The binder covers a patch of a Spirochaetales phosphoesterase where exposed loops meet short stretches of helix. It is a nanobody, and its residues are numbered sequentially along the chain rather than by an antibody convention. All structures and outcomes described here are computed, and none has been checked by experiment.

Target sequence: MKFLVISDIHGSEGCLKTALASFPDFDMLVLCGDYLNHGPRNPLPEGWNPKGVAEILNPLSGKIACVRGNCDAEVDEMVLSFPCLSPYANIFAGGGRIFVHHGHLYERERLLSWLPEKTVIVSGHTHVALLEEDGGRIFFNPGSISLPKCPEGKTCGTIESDCSGIRRVALHSIEGKLLREIRL

Starting nanobody: QVQLVESGGGLVQAGGSLRLSCAASGSIFLIYVMGWYRQAPGKERELVAAIYYDGDTYYADSVKGRFTISRDNAKNTVYLQMNSLKPEDTAVYYCNFDIVEPRGGEYYLESYWGKGTPVTVSS

The two are predicted to dock like this:
């Protein structure tokens, strides 16, 4: 099973189009929050068009698993065709777990106490791409597709699973360049 | 149909002030964000200021401290107070509303643009 992992869109239709064009083959889209609102403390992202983002995401609603970011509110859920205000999501794939949260609600120590070893813990919020192991879990931030705060630039992620569980977690540029991976 | 009408543009000397207004007509359910864009000759259109449904504001760095965006939700109107104007502020100013529109039990964002109001700042 192939998962495309995108976070912190902040209303960038342009960057969302680029990421989806680079990764057209996925079974599920995992969205880690901050969909439409650019966030008033952020610069304006490239290709700012919240209407365009909603028009891209809404036809994909049947493939979306997502969570609430700190910039997401009831008005965002009104215009999106999927519930987006959950504080977390669990995805079970091949006996493995993917735990998704935006990153503004739960501290790492709490997550380590809640979640078993071999869990892939996905977050956003910081706009800083991260892929590392800690305490037998994988901590994965795909970064922001539009407003990066790290040298890697605009990034997204992929997760691959099979009947035995989670096999691969990878970080990519939104243009499709592999930047880092962990194989399981 | 929603129509946006800008007003308040014109010719002003450097250091002067102008106040732009943009009023939306028609049936409006909920405004997500209201913005002011500008386009100078030979340049790309740029966002100048925005105000969201919750009152949060954004300003481009080039206008911070000189321009103030405000709104009157009862009149579906957005304002741009432009102080300490410079020749570099010369442009056509456009308002833009992204509006939440109900359709058959669902909601959509629709984007509306005004026709623009010219602002010329002489030295």
């Amino acid at each position: 099973m192939k998962f495309l992992v995108i976070s912190d869109i902040h209303g960038s239709e342009g960057c969302l189009k680029t990421a989806l064009a680079s990764f057209p083959d996925f079974d599920m889209l995992v969205l880690c929050g901050d969909y439409l609102n650019h966030g008033p403390r952020n610069p304006l992202p490239e290709g700012w068009n919240p209407k365009g983002v909603a028009e891209i995401l809404n036809p994909l609603s049947g493939k979306i698993a997502c969570v609430r970011g700190n910039c997401d509110a009831e008005v965002d859920e009104m215009v999106l065709s999927f519930p987006c205000l959950s504080p977390y999501a669990n995805i079970f794939a091949g006996g493995g777990r993917i735990f998704v949260h935006h990153g503004h609600l739960y501290e790492r120590e709490r997550l380590l106490s809640w979640l078993p070893e071999k869990t892939v813990i996905v977050s956003g919020h910081t706009h800083v791409a991260l892929l590392e192991e800690d305490g037998g879990r994988i901590f994965f931030n795909p970064g922001s597709i539009s407003l990066p705060k790290c040298p890697e630039g605009k990034t997204c992620g992929t997760i691959e699973s099979d009947c035995s569980g989670i096999r691969r977690v990878a970080l990519h540029s939104i243009e499709g360049k592999l930047l880092r991976e962990i194989r399981l | 149909q929603v129509q946006l009408v800008e007003s308040g543009g014109g010719l002003v000397q450097a250091g002067g002030s102008l106040r732009l207004s943009c009023a939306a007509s028609g049936s409006i359910f909920l405004i997500y964000v209201m913005g002011w864009y500008r386009q100078a000759p030979g340049k790309e259109r740029e966002l100048v200021a925005a105000i969201y449904y919750d009152g949060d504001t954004y300003y481009a760095d080039s206008v911070k401290g000189r321009f103030t965006i405000s709104r009157d939700n009862a009149k579906n109107t957005v304002y741009l107070q432009m102080n300490s104007l410079k020749p570099e502020d010369t442009a056509v100013y456009y308002c833009n509303f992204d509006i939440v529109e109900p359709r058959g039990g669902e909601y959509y964002l629709e984007s509306y643009w005004g026709k623009g109001t010219p602002v010329t700042v002489s030295s």

In the starting model, CDR2 lies along the target's N37–P40 loop and reaches L44 and W48. CDR1 meets the target's V75, D76 and M78, while CDR3 covers P50, K51, M78 and V79. Substitutions always refer to the binder, and each trial is built on and compared with the best design so far.

The first trial, L30→F + V100→I, is predicted to be tolerated, with no clear gain. In CDR1, the phenylalanine keeps the target's V75 but gives up M78, which the isoleucine in CDR3 now reaches alongside V79. Hydrogen bonds to the target's N37 and W48 appear, while the binder's Y107 and L109 lose some nonpolar contact. These exchanges may cancel, and the starting design stays.

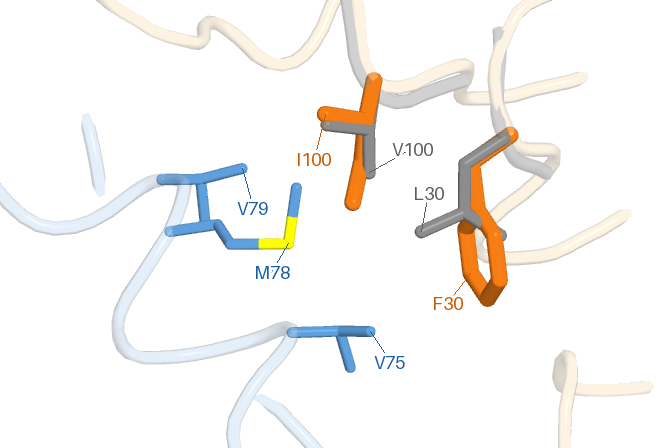
L30→F and V100→I beside the target's V75, M78 and V79, with old side chains in gray, new ones in orange and target residues in blue. Each close-up shows one of several predicted models, with close polar atoms joined by dashes; only those that persist from model to model count as bonds in the text.

T57→L + Y107→W comes out level in the prediction and is not kept. Position 57 in CDR2 only grazes the target with either side chain. In CDR3, tryptophan covers the target's M78 and V79 as tyrosine did, suggesting that either aromatic ring suits this nonpolar surface.

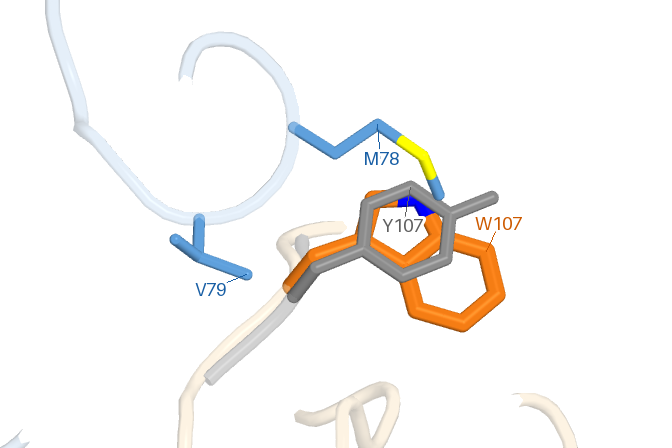
Y107→W with the target's M78 and V79.

Y32→R + E110→R is predicted to be severely damaging, and the binder can no longer be placed reliably. Y32 in CDR1 had rested against the target's V75 and hydrogen-bonded to D76 and the N37 backbone, while E110 in CDR3 had formed a salt bridge with K51. Arginine removes the ring at one site and puts a positive charge near a lysine at the other, so either could be responsible.

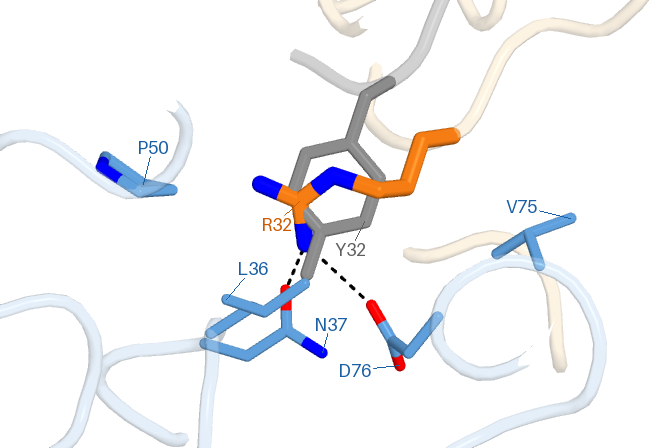
Y32→R among the target's L36, N37, P50, V75 and D76.

D56→L is predicted to bind better and becomes the best design so far. The aspartate in CDR2 touched the target's P40, and leucine extends that contact to G39. Glycine and proline offer no charged partner, so an uncharged side chain probably settles against them at a lower cost in lost hydration.

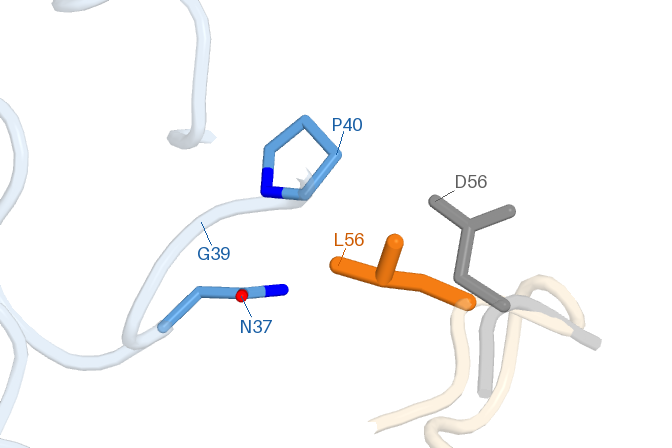
D56→L beside the target's N37, G39 and P40.

With L109→A, the design is expected to be a much weaker binder and has no dependable docking position. This CDR3 leucine had bridged the target's P50, K51 and V79. A methyl group is presumably too short to fill the space between them, so leucine stays.

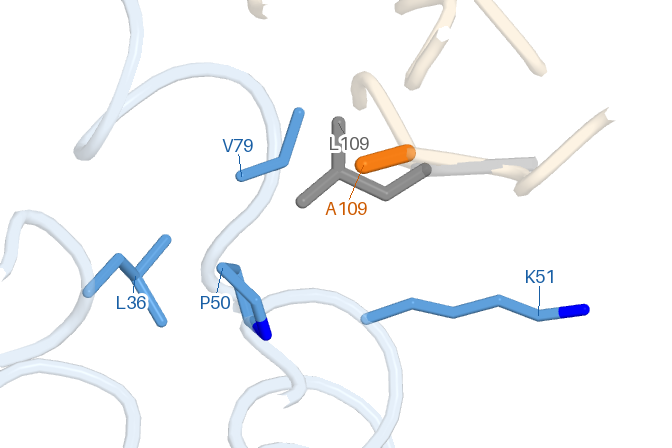
L109→A laid onto the earlier design's pose, with the target's L36, P50, K51 and V79.

L56→H is predicted to make little difference, and leucine is retained. Histidine keeps the target's P40 and trades contact with G39 for a hydrogen bond to N37. Position 56 thus seems to accept a polar, largely uncharged side chain as well as an aliphatic one.

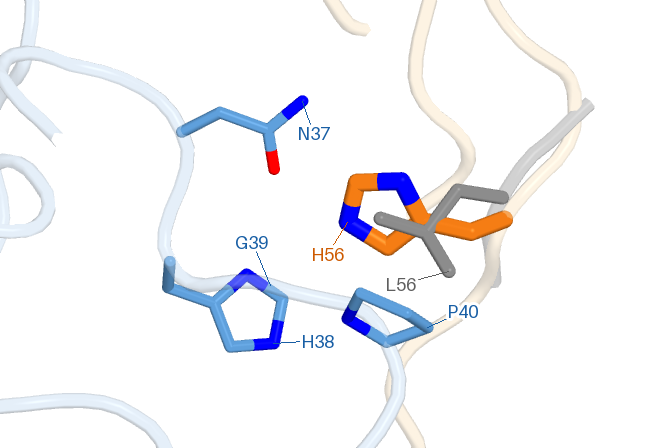
L56→H along the target's loop from N37 to P40.

T57→W + D98→L comes out ahead in the prediction, and both substitutions are carried forward. The tryptophan merely brushes the target's H38. In CDR3, an aspartate that hardly reached P50 and K51 gives way to a leucine seated against P50, and the backbone of the binder's L109 gains a hydrogen bond to K51. The contacts point toward position 98, although neither substitution is tested alone.

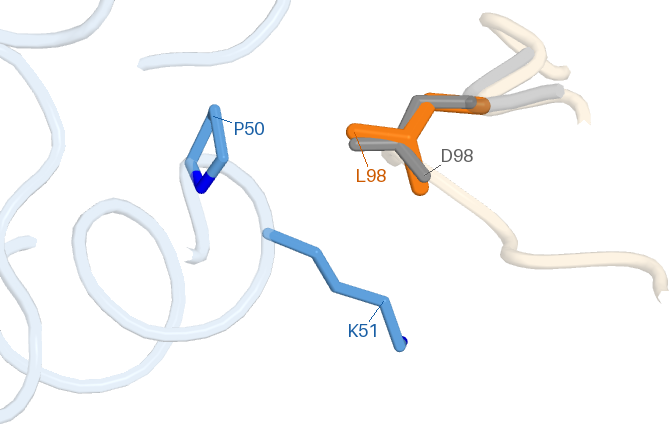
D98→L next to the target's P50 and K51.

Y32→R + L56→I is predicted to bind far worse, leaving no trustworthy model of the complex. The tyrosine had engaged the target's V75 and D76, and the leucine had lain along H38, G39 and P40. Isoleucine is the more conservative replacement, so suspicion falls on arginine, which could in principle pair with D76 but may fit poorly against V75.

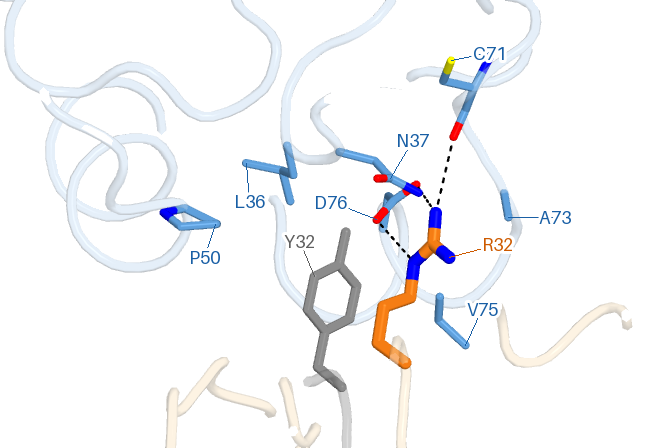
Y32→R with the target's L36, N37, P50, A73, V75 and D76.

The prediction for V33→L + W57→Y is essentially unchanged, so the pair is dropped. The longer side chain at CDR1 position 33 makes firmer contact with the target's W48, but the binder's L98 and L109 both lose P50, which may offset it. Tyrosine at 57 remains as peripheral as tryptophan.

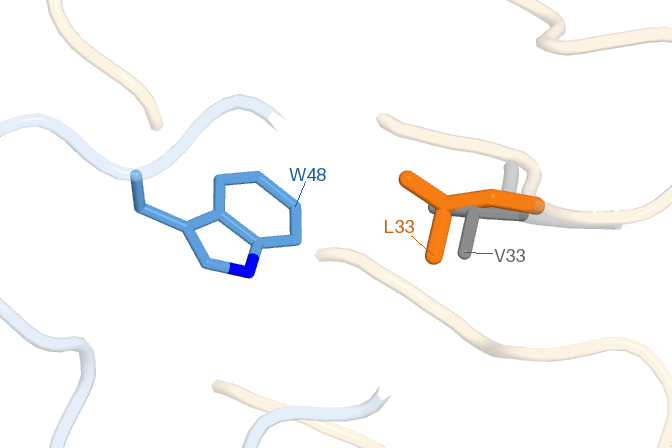
V33→L beside the target's W48.

F29→N is predicted to be tolerated, though it brings no advantage and is not adopted. The CDR1 phenylalanine lay against the target's M78, whereas asparagine finds no consistent partner. That contact appears dispensable, perhaps because the binder's Y107 also covers M78.

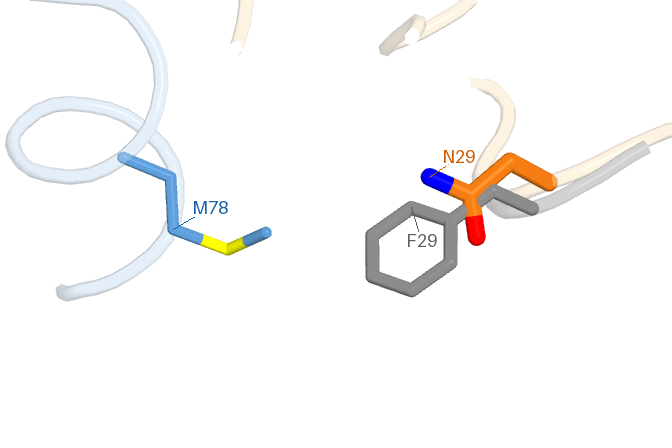
F29→N near the target's M78.

Y52→H + L109→F comes out neither ahead nor behind in the prediction, and the best design so far stands. In CDR2, histidine preserves contact with the target's N37 and H38 and a hydrogen bond to H38, but loses the bonds to W48 and the H38 backbone. Phenylalanine keeps P50, K51 and V79 and adds the target's L36 and A54, without the backbone bond to K51. Position 109 appears to need nonpolar bulk more than leucine specifically.

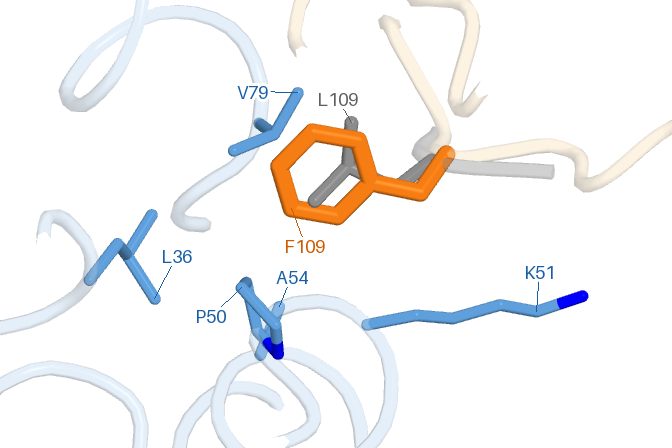
L109→F among the target's L36, P50, K51, A54 and V79.

V100→P + E110→V is predicted to be highly damaging. The binder docks differently, with residue 100 moving from the target's V79 to P40 and residue 110 left without a stable partner. Valine cannot form the salt bridge to K51, and proline may distort CDR3, but the two effects cannot be separated.

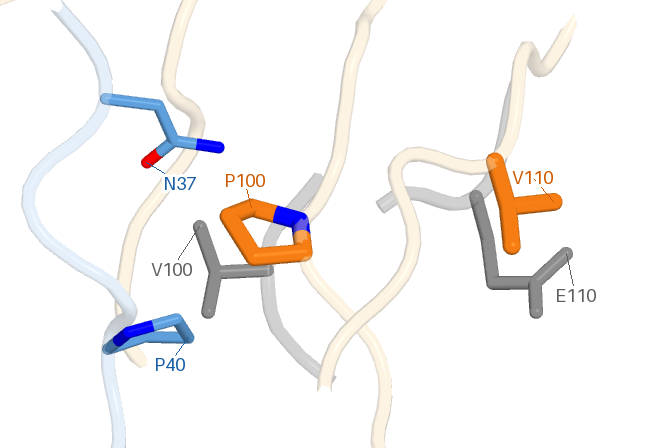
V100→P and E110→V with the target's N37 and P40, the old binder laid onto the new pose.

Y32→R + L98→V falls far behind in the prediction, with no well-defined binding position. The tyrosine that met the target's V75 and D76 is gone, as is the leucine against P50. Arginine at 32 has now accompanied a large predicted loss with three different partners, which implicates it strongly without isolating it.

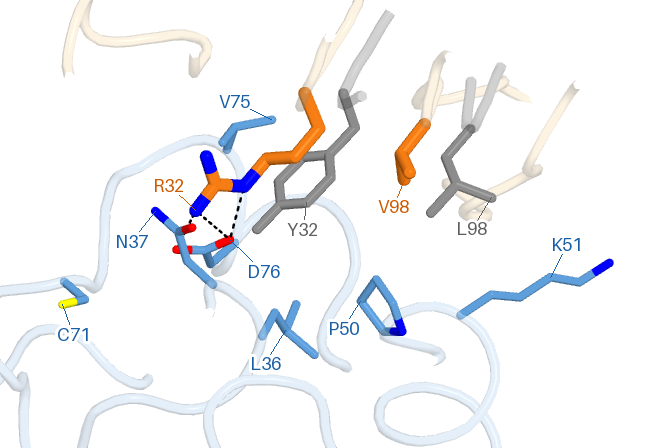
Y32→R and L98→V with the target's N37, P50, K51, V75 and D76.

L30→I + L56→V is expected to give a stronger binder and becomes the best design so far. Residue 30 shifts from the target's V75 to M78. Valine at 56 releases H38 but holds G39 and P40, and the binder's nearby D54 gains a hydrogen bond to N37. Compact branched side chains may fit these sites more neatly, but the same bond appeared in trials with no gain, so the contacts do not fully explain the result.

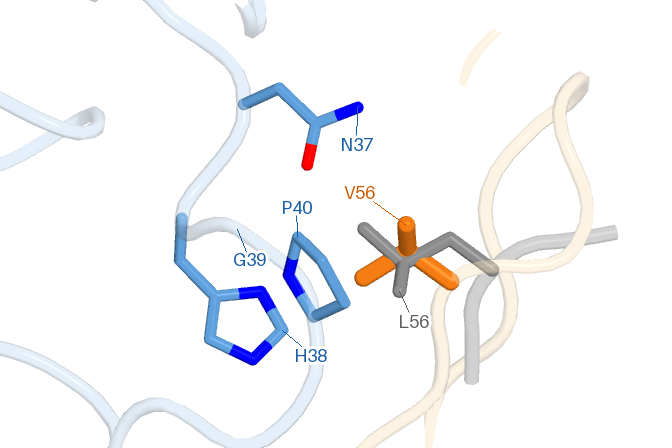
L56→V along the target's N37, H38, G39 and P40.

L109→A + S111→G is predicted to bind much worse, and the placement of the binder becomes uncertain. The serine in CDR3 only skimmed the target's K51, whereas the leucine spanned P50, K51 and V79. Glycine may loosen the loop, but the earlier result for alanine alone would suffice to explain the loss.

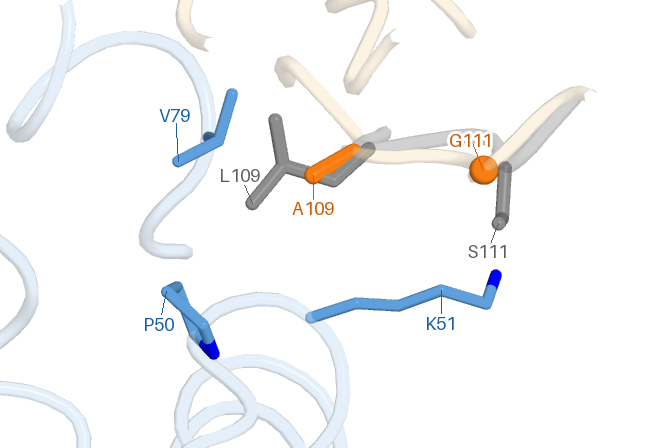
L109→A and S111→G laid onto the earlier design's pose, with the target's P50, K51 and V79.

Y52→W + L98→D also comes out far behind in the prediction. Tryptophan still covers the target's N37, H38 and W48 and even reaches L44, but makes none of tyrosine's hydrogen bonds. Restoring aspartate at 98 gives up its P50 contact, and the bond from the binder's L109 backbone to K51 disappears. Both may contribute, and the wider aromatic contact does not seem to compensate.

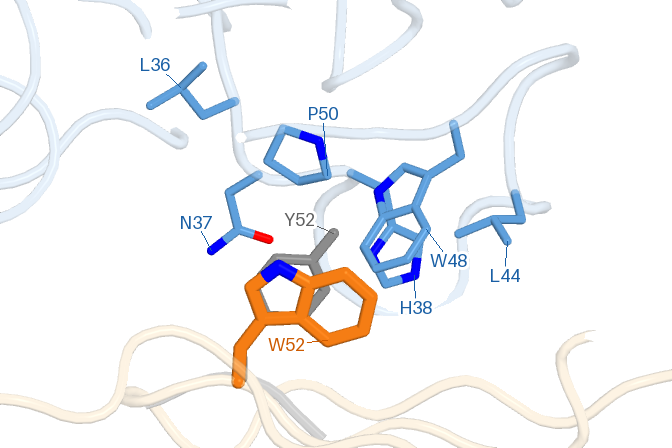
Y52→W among the target's N37, H38, L44 and W48.

L109→A, made alone on the current background, is again predicted to be severely damaging and yields no credible docked arrangement. The substitutions accumulated elsewhere apparently cannot make up for the missing leucine between the target's P50, K51 and V79.

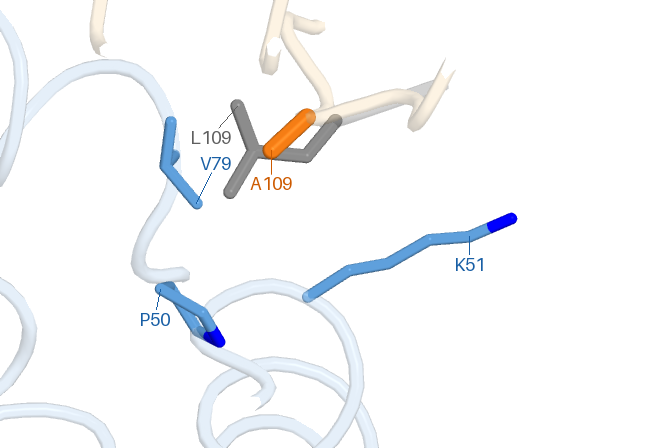
L109→A with the target's P50, K51 and V79.

The best design overall therefore carries L30→I + D56→V + T57→W + D98→L relative to the start. It is predicted to bind far better than the starting nanobody, with a confidently modelled interface.

Final nanobody: QVQLVESGGGLVQAGGSLRLSCAASGSIFIIYVMGWYRQAPGKERELVAAIYYDGVWYYADSVKGRFTISRDNAKNTVYLQMNSLKPEDTAVYYCNFLIVEPRGGEYYLESYWGKGTPVTVSS

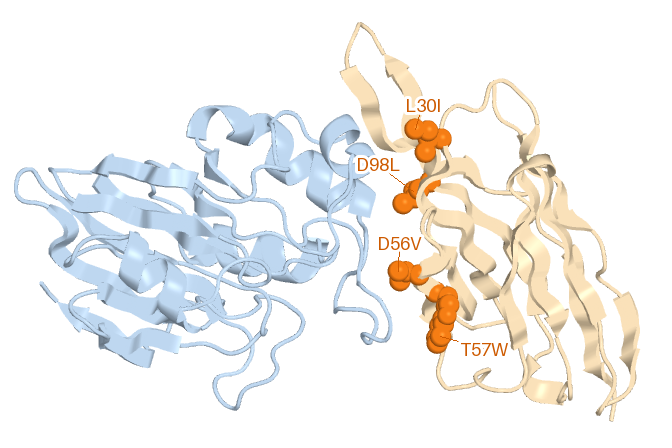
The final complex, with the target in pale blue, the binder in pale orange and the side chains that differ from the start as orange spheres.

Against this target, the predictions favor a large nonpolar side chain at binder position 109, leucine or possibly phenylalanine, to span P50, K51 and V79. They favor tyrosine at 32, pairing a ring against V75 with a hydrogen bond to D76, and a ring at 52 that hydrogen-bonds to H38. Position 56 does best uncharged against the target's G39 and P40, and leucine at 98 probably helps by covering P50. Glutamate at 110, opposite K51, is worth keeping, although it is never replaced alone. Positions 29, 57 and 107 appear more permissive. The clearest things to avoid are alanine at 109 and arginine at 32, followed by aspartate at 56. Tryptophan at 52, aspartate at 98, proline at 100 and loss of the negative charge at 110 are also suspect, on the weaker evidence of paired substitutions.